The target is a GLPGLI family protein from Chryseobacterium.

Target sequence: MNTGTIILVFITTLLFYGSSKGQKAEEYLSYYQFGLCDSPQIITLKHHKDDTYSATINTHLKKKGTQLEILSETTLYPGTARKMILKLKEAGIDSVNEAYNDEGMAYLDGDALTLQLLRNGKIESFTFPELYPSDQQKMETTPLRLKVQNWLKIIDHEENLKKHFSDVKKGLKRGTYCYDVGINTICFKKK

Starting binder sequence: MSRSSRRRITLIAEVEPASDDRILVTISGGNRPPIEVELPADASVDDIRELLSIARHVDRLLSA

The predicted pose of the binder on its target:
Amino acid sequence: MNTGTIILVFITTLLFYGSSKGQKAEEYLSYYQFGLCDSPQIITLKHHKDDTYSATINTHLKKKGTQLEILSETTLYPGTARKMILKLKEAGIDSVNEAYNDEGMAYLDGDALTLQLLRNGKIESFTFPELYPSDQQKMETTPLRLKVQNWLKIIDHEENLKKHFSDVKKGLKRGTYCYDVGINTICFKKK
Amino acid sequence: MSRSSRRRITLIAEVEPASDDRILVTISGGNRPPIEVELPADASVDDIRELLSIARHVDRLLSA
Repeated sequence: MNTGTIILVFITTLLFYGSSKGQKAEEYLSYYQFGLCDSPQIITLKHHKDDTYSATINTHLKKKGTQLEILSETTLYPGTARKMILKLKEAGIDSVNEAYNDEGMAYLDGDALTLQLLRNGKIESFTFPELYPSDQQKMETTPLRLKVQNWLKIIDHEENLKKHFSDVKKGLKRGTYCYDVGINTICFKKK
Repeated sequence: MSRSSRRRITLIAEVEPASDDRILVTISGGNRPPIEVELPADASVDDIRELLSIARHVDRLLSA
């Protein structure tokens, strides 16, 4: 009986957002990873010790009614990766201090932006409930959330994240595909 | 700096069970026919991403 194997693969996939195997802090001058809200996309930005830059966008989907999983990886141009990292540093990403500051606003068990970054030789993790690029929602009202929203805008300006996900969908075979958003599962049909 | 490092590339891994202890990973999206690789069933997402990295480097070499 392979029910436990299917659940394990699914759970391992879901846990990928908050964990990085091979924390190789010694390999990078800078490392950033964003797990997006309302999206199966993970953006990883790296400034390597040899002064090269890299960036990837990973998208993970499961085909409904099957055991098939889709892992898409787009490797961006090094120049794009460099622009993103330099603009994020200019926007103060390396000084982030708090997981979130919602001024007492209650957030239901929902979607969250995750951020990992290399600081002081180790990977630090932050979580920001329900935070999107500013051109996709109203401007945030708290200082930290406004900064994080601007960091997402920087990434989205250099690589249109909605268009990228749309392009991933266009490459799929016919079927229904699902991904998790917080505790919910979102599905779409590729005709 | 190689020619492949200047290209924006999307690769897709289709992952499915092959047996109780193996998974089949089919990699496509490059300028080459799809590549099929079997991995242990306990392979992580990171292991599959490493396989995608290797496939990207192979695609670069074959394009030279």

All structures and binding effects described here are computed predictions, and none has been measured in an experiment.

## Design 1: position 47

Changing aspartate 47 to asparagine in the starting binder leaves predicted binding essentially unchanged. Asp47, in the binder's helix, forms a salt bridge with target Lys21, whereas the neutral amide finds no lasting partner. The charge pair therefore appears to contribute little. The starting binder remains the template, the sequence on which the next design is built.

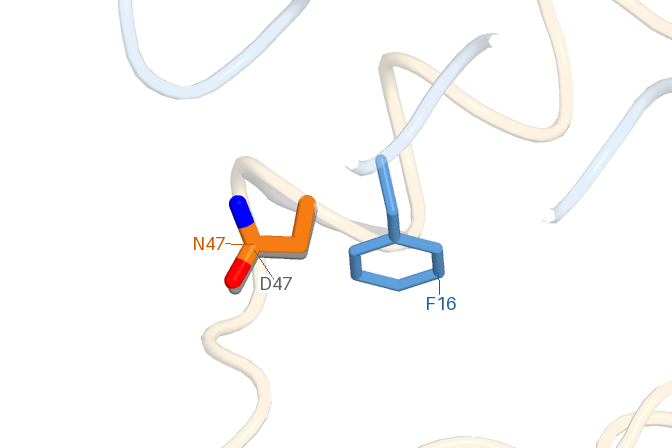
Aspartate 47 to asparagine near target Phe16, with the old side chain in gray, the new one in orange and the target in blue. Only one of the repeated predictions is pictured each time, with dashes for its possible hydrogen bonds; the text follows the consensus of the predictions, so the two can differ.

## Design 2: position 7

With arginine 7 changed to glycine, the binder is predicted to bind more tightly. This loop residue only grazes target Thr75 and Tyr77 as arginine, and glycine adds an equally faint contact with target Leu76. These contacts do not explain the gain, although a more flexible backbone may help the loop settle. The design becomes the template.

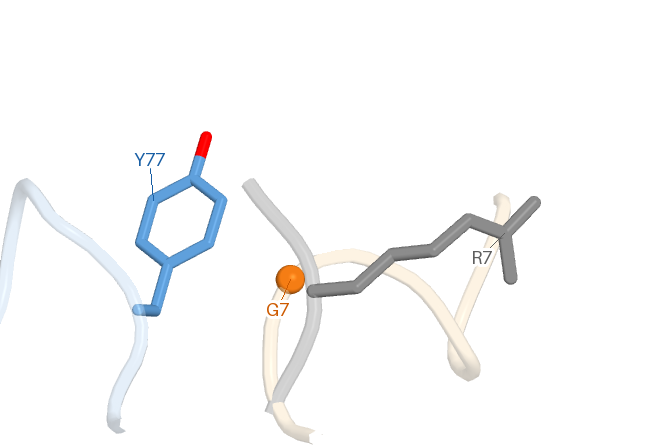
Arginine 7 to glycine beside target Tyr77.

## Design 3: positions 9 and 48

Isoleucine 9 to valine and isoleucine 48 to valine together have a positive predicted effect. Each side chain loses one carbon but keeps its role: Val9, in the binder's first strand, pairs with the backbone of target Thr75, and Val48, in the helix, rests against target Leu71. The binder shifts, so that its Arg49 draws away from target Asn58 and its Arg56 loses both packing and a hydrogen bond with target Thr75. No new contact accounts for the gain, and neither substitution can be credited alone. Both are carried forward.

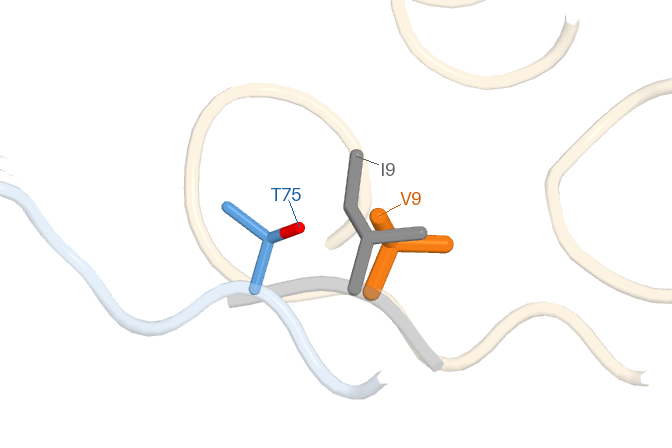
Isoleucine 9 to valine beside target Thr75.

## Design 4: position 46

Aspartate 46 to alanine makes no appreciable difference to predicted binding. The pose moves, but neither side chain at this helix position engages the target consistently, which suggests that the charge is dispensable. The template keeps Asp46.

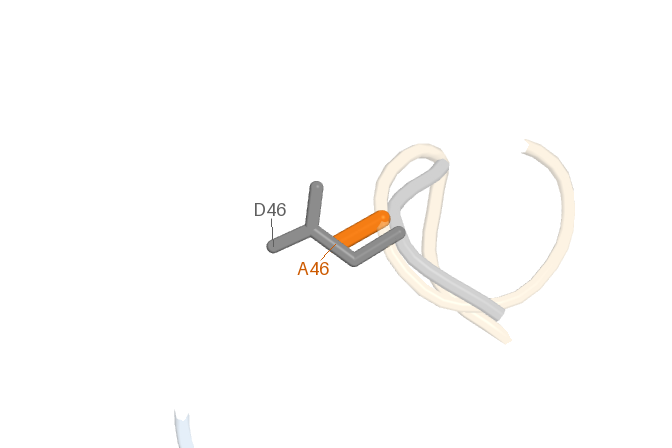
Aspartate 46 to alanine, with no target residue close enough to show.

## Design 5: positions 11, 15, 44 and 56

This design combines leucine 11 to isoleucine, valine 15 to tyrosine, serine 44 to isoleucine and arginine 56 to leucine, and is expected to be a weaker binder. Strand positions 11 and 15 retain their backbone hydrogen bonds to target Glu73 and Glu69. The tyrosine also hydrogen-bonds to target His60 and Glu69 and lies against Glu69 and Leu71. Loop position 44 stays off the interface, and helix position 56 stays at its margin.

In the altered pose, binder Ile12 meets target Ser72 and binder Arg49 meets target Leu71, while binder Arg8 leaves target Leu76. The added contacts do not translate into a predicted gain, and the cause of the loss is unresolved. The template stands.

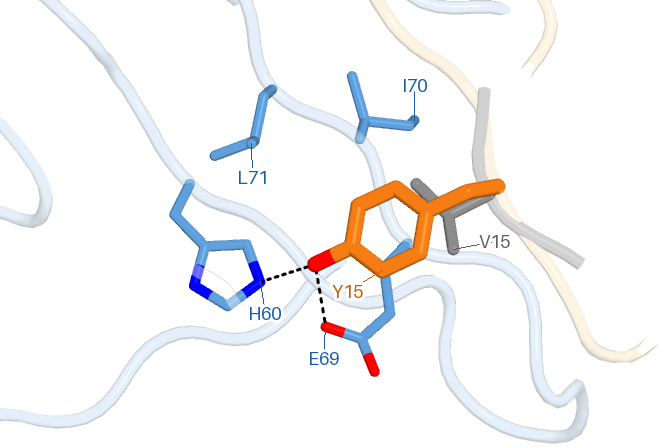
Valine 15 to tyrosine among target His60, Glu69, Ile70 and Leu71.

## Design 6: positions 8 and 12

Arginine 8 to proline with isoleucine 12 to threonine has a neutral predicted effect. Binder Arg8 lies against target Leu76 and Tyr77 and forms a salt bridge with target Glu159; proline keeps only the Leu76 contact. As the pose adjusts, binder loop residues Arg6 and Gly7 gain backbone hydrogen bonds to target Tyr77, which may compensate. Strand position 12 only skims the target with either side chain. Neither substitution is kept.

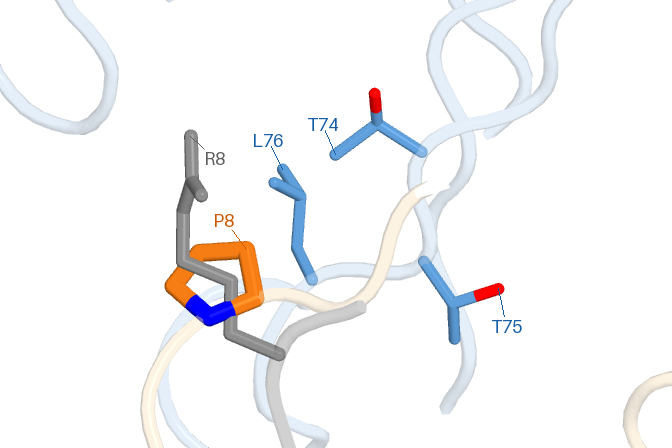
Arginine 8 to proline beside target Thr74, Thr75 and Leu76.

## Design 7: positions 11, 14, 16 and 53

After leucine 11 to serine, glutamate 14 to lysine, glutamate 16 to glycine and serine 53 to valine, predicted binding is much weaker. The complex cannot be modelled reliably, so only the template's contacts offer clues. Lysine at position 14 would replace a salt bridge to target Lys173 with a like charge, and glycine removes the side chain that meets target Leu68. Serine and glycine may also destabilize the binder's pairing strand, while Ser53 in its helix makes little contact to begin with. The design is discarded.

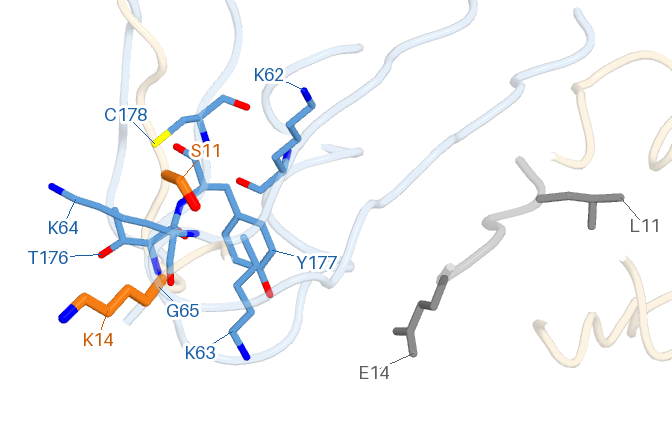
Glutamate 14 to lysine and leucine 11 to serine overlaid on the template's pose, with target Lys62 to Gly65 and Thr176 to Cys178.

## Design 8: position 8

For arginine 8 to phenylalanine alone, the predicted effect is negative. The ring sits against target Thr74, Leu76 and Glu159, but gives up the Tyr77 packing and cannot form a salt bridge. In the shifted pose, binder Arg6 takes over the bridge to target Glu159 and binder Gly7 gains a backbone hydrogen bond to target Tyr77. Since proline is tolerated in design 6, a poor fit of the bulky ring seems a likelier cause than charge loss alone. Arg8 stays in the template.

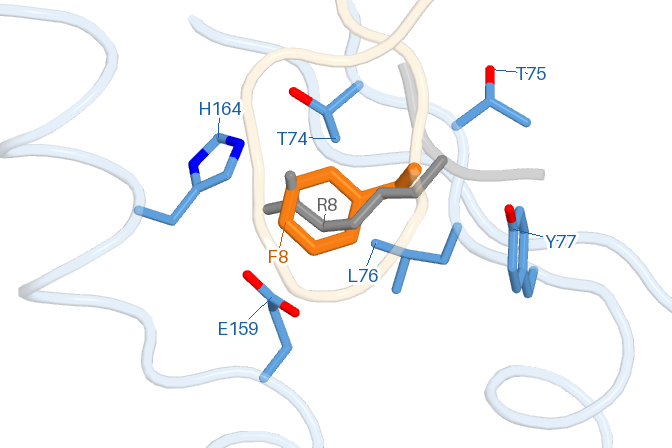
Arginine 8 to phenylalanine with target Thr74 to Tyr77, Glu159 and His164.

## Design 9: positions 8, 15, 16 and 45

A binder carrying arginine 8 to isoleucine, valine 15 to arginine, glutamate 16 to asparagine and valine 45 to arginine is predicted to bind far more weakly. No dependable pose emerges. Isoleucine cannot pair with the charge of target Glu159, and arginine at helix position 45 puts a charge where valine meets the nonpolar target Leu71. Either could contribute, as could the strand changes beside target Leu68 and Glu69. The template is unchanged.

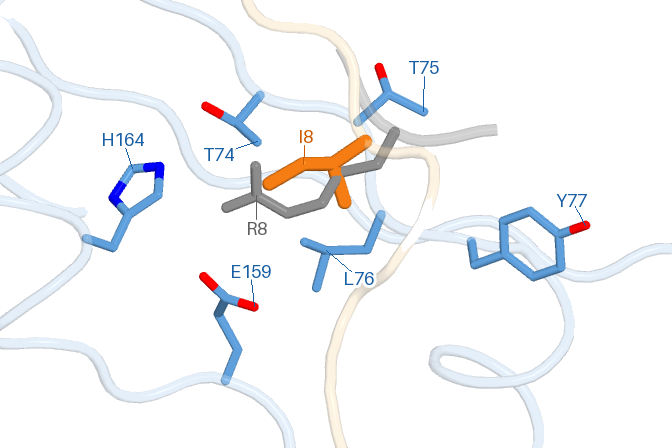
Arginine 8 to isoleucine with target Thr74 to Tyr77, Glu159 and His164.

## Design 10: positions 8, 9, 42 and 44

Arginine 8 to methionine, valine 9 to alanine, aspartate 42 to asparagine and serine 44 to threonine give weaker predicted binding. Methionine holds none of the arginine's contacts, and alanine, a poorer strand former than valine, loses the backbone hydrogen bond to target Thr75. Loop positions 42 and 44 remain clear of the target. Binder Arg56 regains its hold on target Thr75 as the pose moves, but this apparently does not offset the loosened end of the strand. None of the substitutions is retained.

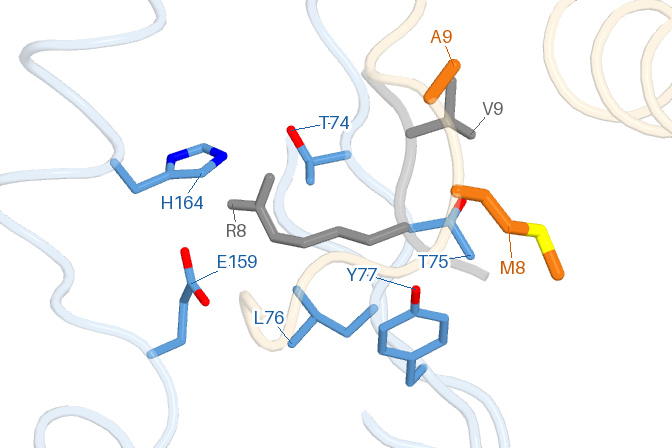
Arginine 8 to methionine and valine 9 to alanine with target Thr74 to Tyr77, Glu159 and His164.

## Design 11: positions 13, 16, 41 and 45

Alanine 13 to valine, glutamate 16 to histidine, alanine 41 to arginine and valine 45 to isoleucine have a strongly negative predicted effect. Binder Val13 keeps its backbone bond to target Leu71 and now also presses against that residue, while helix positions 45 and 48 both lose it. A larger side chain at position 13 may thus crowd out the helix, although it is not tested alone.

Binder His16 still meets target Leu68, and loop position 41 makes no stable contact. The rearrangement also costs the binder its Glu14 bridge to target Lys173 and its Arg8 packing with target Leu76, while adding contacts from Ile12 and Arg56 to target Ser72 and Glu73, respectively. The template stands.

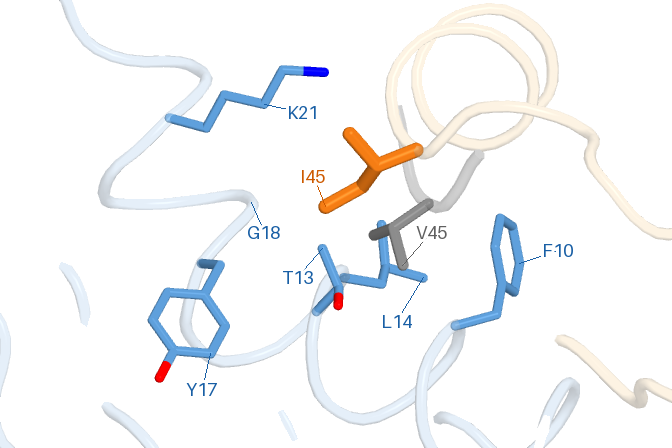
Valine 45 to isoleucine with target Phe10, Thr13, Leu14, Tyr17, Gly18 and Lys21.

## Design 12: positions 9, 14, 43 and 49

With valine 9 to leucine, glutamate 14 to glutamine, alanine 43 to glycine and arginine 49 to tryptophan, the design is expected to be a stronger binder. Where arginine at helix position 49 only brushes the surface, the broad indole ring covers target Asn58, Thr59, Leu71 and Ser72. Binder Leu9 preserves the backbone bond to target Thr75, Gln14 stays on target Ile70 without the Lys173 salt bridge, and loop position 43 remains out of contact.

The new pose also brings binder Ile12, Val45 and Ile54 against target Ser72, His60 and Leu14, respectively. Surface burial by the tryptophan is a plausible source of the gain, but its effect is not isolated. All four substitutions enter the template.

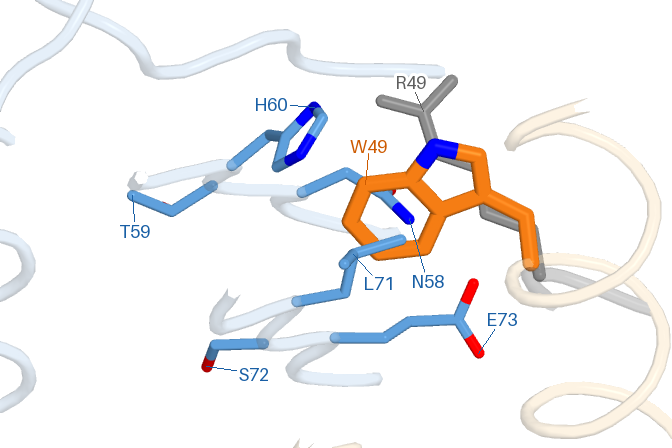
Arginine 49 to tryptophan with target Asn58 to His60 and Leu71 to Glu73.

## Design 13: positions 8, 9, 12 and 49

When arginine 8 to proline, leucine 9 to valine, isoleucine 12 to threonine and tryptophan 49 to arginine are combined, predicted binding is weaker. Of their target partners, binder position 49 keeps only Asn58, position 8 keeps only Tyr77, and position 12 loosens from Ser72. Binder Leu52 gains target Glu73, while binder Arg56 releases target Thr75. The proline and threonine are neutral together in design 6, which points toward the reversions at positions 49 and 9, though the template now differs. The design is set aside.

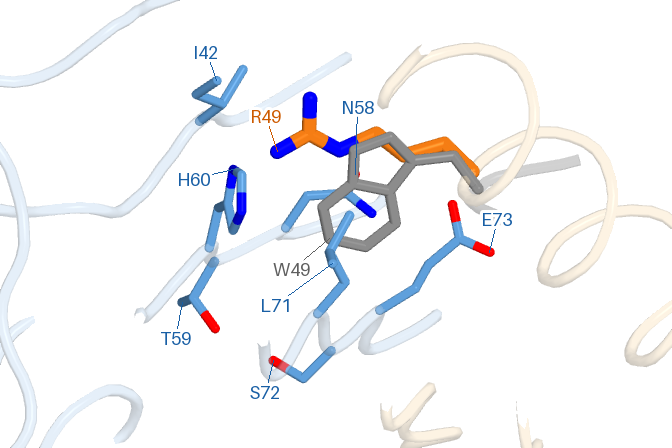
Tryptophan 49 to arginine with target Ile42, Asn58 to His60 and Leu71 to Glu73.

## Design 14: position 52

Leucine 52 to isoleucine yields a design predicted to bind about as tightly as the template. Both isomers reach from the helix to target Leu71, and isoleucine also touches target Glu73. Either nonpolar shape seems adequate, and the leucine is kept.

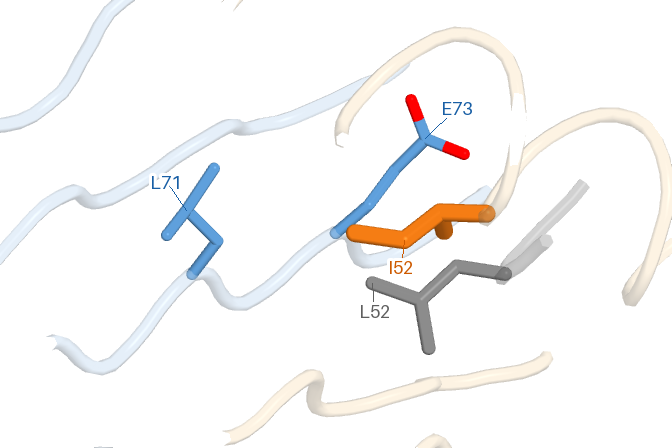
Leucine 52 to isoleucine beside target Leu71 and Glu73.

## Design 15: positions 39 and 47

Leucine 39 to glutamine and aspartate 47 to glycine leave predicted binding about the same. Neither position, in the binder's third strand and helix respectively, has a lasting target partner before or after. Binder Ile54 loses target Leu14, suggesting that this contact is minor. The template is retained.

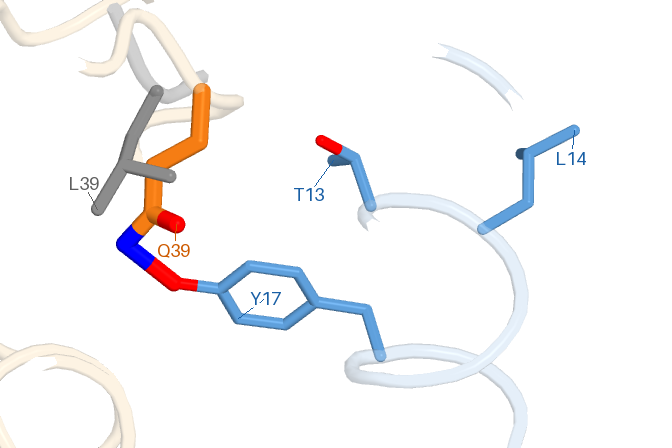
Leucine 39 to glutamine with target Thr13, Leu14 and Tyr17.

## Design 16: positions 8, 13, 16 and 56

Arginine 8 to tyrosine, alanine 13 to tyrosine, glutamate 16 to glutamine and arginine 56 to proline are expected to make a much weaker binder. Binder Tyr8 lies along target Thr74 to Leu76 without the Glu159 salt bridge, and binder Gln16 settles on target Leu68. Binder Tyr13 adds packing with target Leu71, but the helix loses ground: Trp49 leaves target Thr59 and Ser72, Leu52 leaves target Leu71, and Pro56 no longer reaches target Thr75. Crowding at position 13 and helix distortion by proline are both plausible causes. Nothing is carried forward.

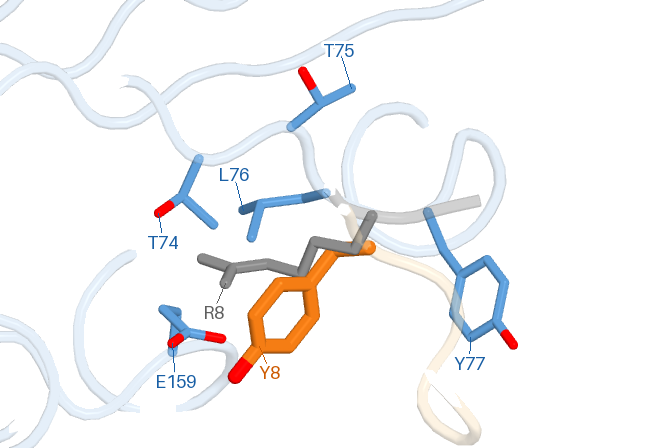
Arginine 8 to tyrosine with target Thr74 to Tyr77 and Glu159.

## Design 17: positions 12 and 62

For isoleucine 12 to valine with leucine 62 to arginine, the predicted effect is neutral. Valine, also branched and well suited to a strand, maintains the packing with target Ser72, and helix position 62 stays off the interface. Binder Ile54 again parts from target Leu14 at no evident cost. The template remains as it is.

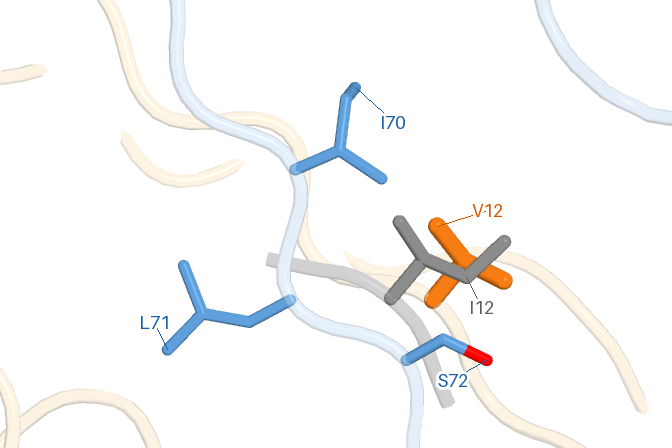
Isoleucine 12 to valine beside target Ile70, Leu71 and Ser72.

## Design 18: positions 11 and 14

With leucine 11 to histidine and glutamine 14 to phenylalanine, the binder is predicted to bind more weakly. His11 keeps the backbone bond to target Glu73, and Phe14 still rests on target Ile70. Only the apparently minor contact between binder Ile54 and target Leu14 disappears, so the contacts leave this result unexplained. Neither substitution is adopted.

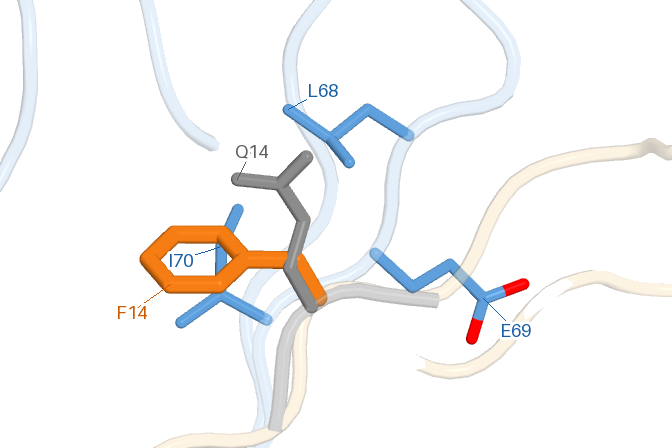
Glutamine 14 to phenylalanine beside target Leu68, Glu69 and Ile70.

## The final design

Design 12 is the best overall. It is predicted to bind far more tightly than the starting binder, and its interface is modelled with confidence. Its net substitutions are arginine 7 to glycine, isoleucine 9 to leucine, glutamate 14 to glutamine, alanine 43 to glycine, isoleucine 48 to valine and arginine 49 to tryptophan.

Final binder sequence: MSRSSRGRLTLIAQVEPASDDRILVTISGGNRPPIEVELPADGSVDDVWELLSIARHVDRLLSA

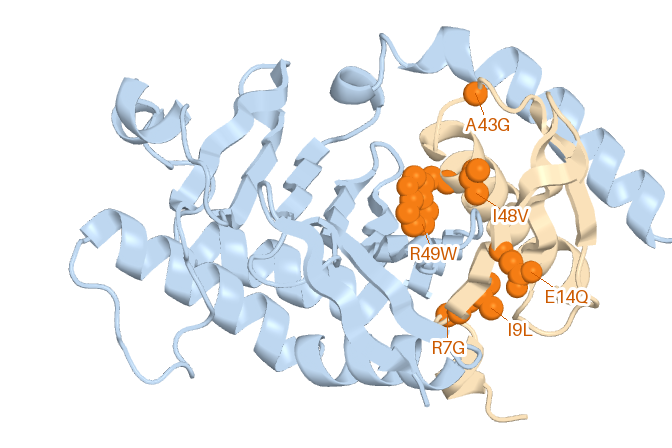
The final complex, with the target in pale blue, the binder in pale orange and side chains that differ from the start as orange spheres.

## What the predictions favor

The predictions favor a binder strand whose positions 9, 11, 13 and 15 pair with the backbone of target Thr75, Glu73, Leu71 and Glu69. The preferred side chains are nonpolar: leucine or valine at 9, leucine at 11, a small alanine at 13 and valine at 15. Between them, binder Thr10, Ile12 and Gln14 meet target Thr74, Ser72 and Ile70. In the preceding loop, glycine is favored at 7, and arginine at 8 supplies both packing and a salt bridge to target Glu159.

On the helix, the models favor nonpolar residues at 45, 48 and 52 around target His60 and Leu71, with a broad aromatic ring at 49, while binder Arg56 rests on target Thr75. Binder positions 39, 46, 47 and 62 tolerate the substitutions tried.

Phenylalanine at 8 is disfavored on its own. Larger residues at 13 or 15, polar residues at 11, alanine at 9, arginine at 45 and proline at 56 occur only in designs with weaker predicted binding and seem best avoided, although each appears only alongside other substitutions.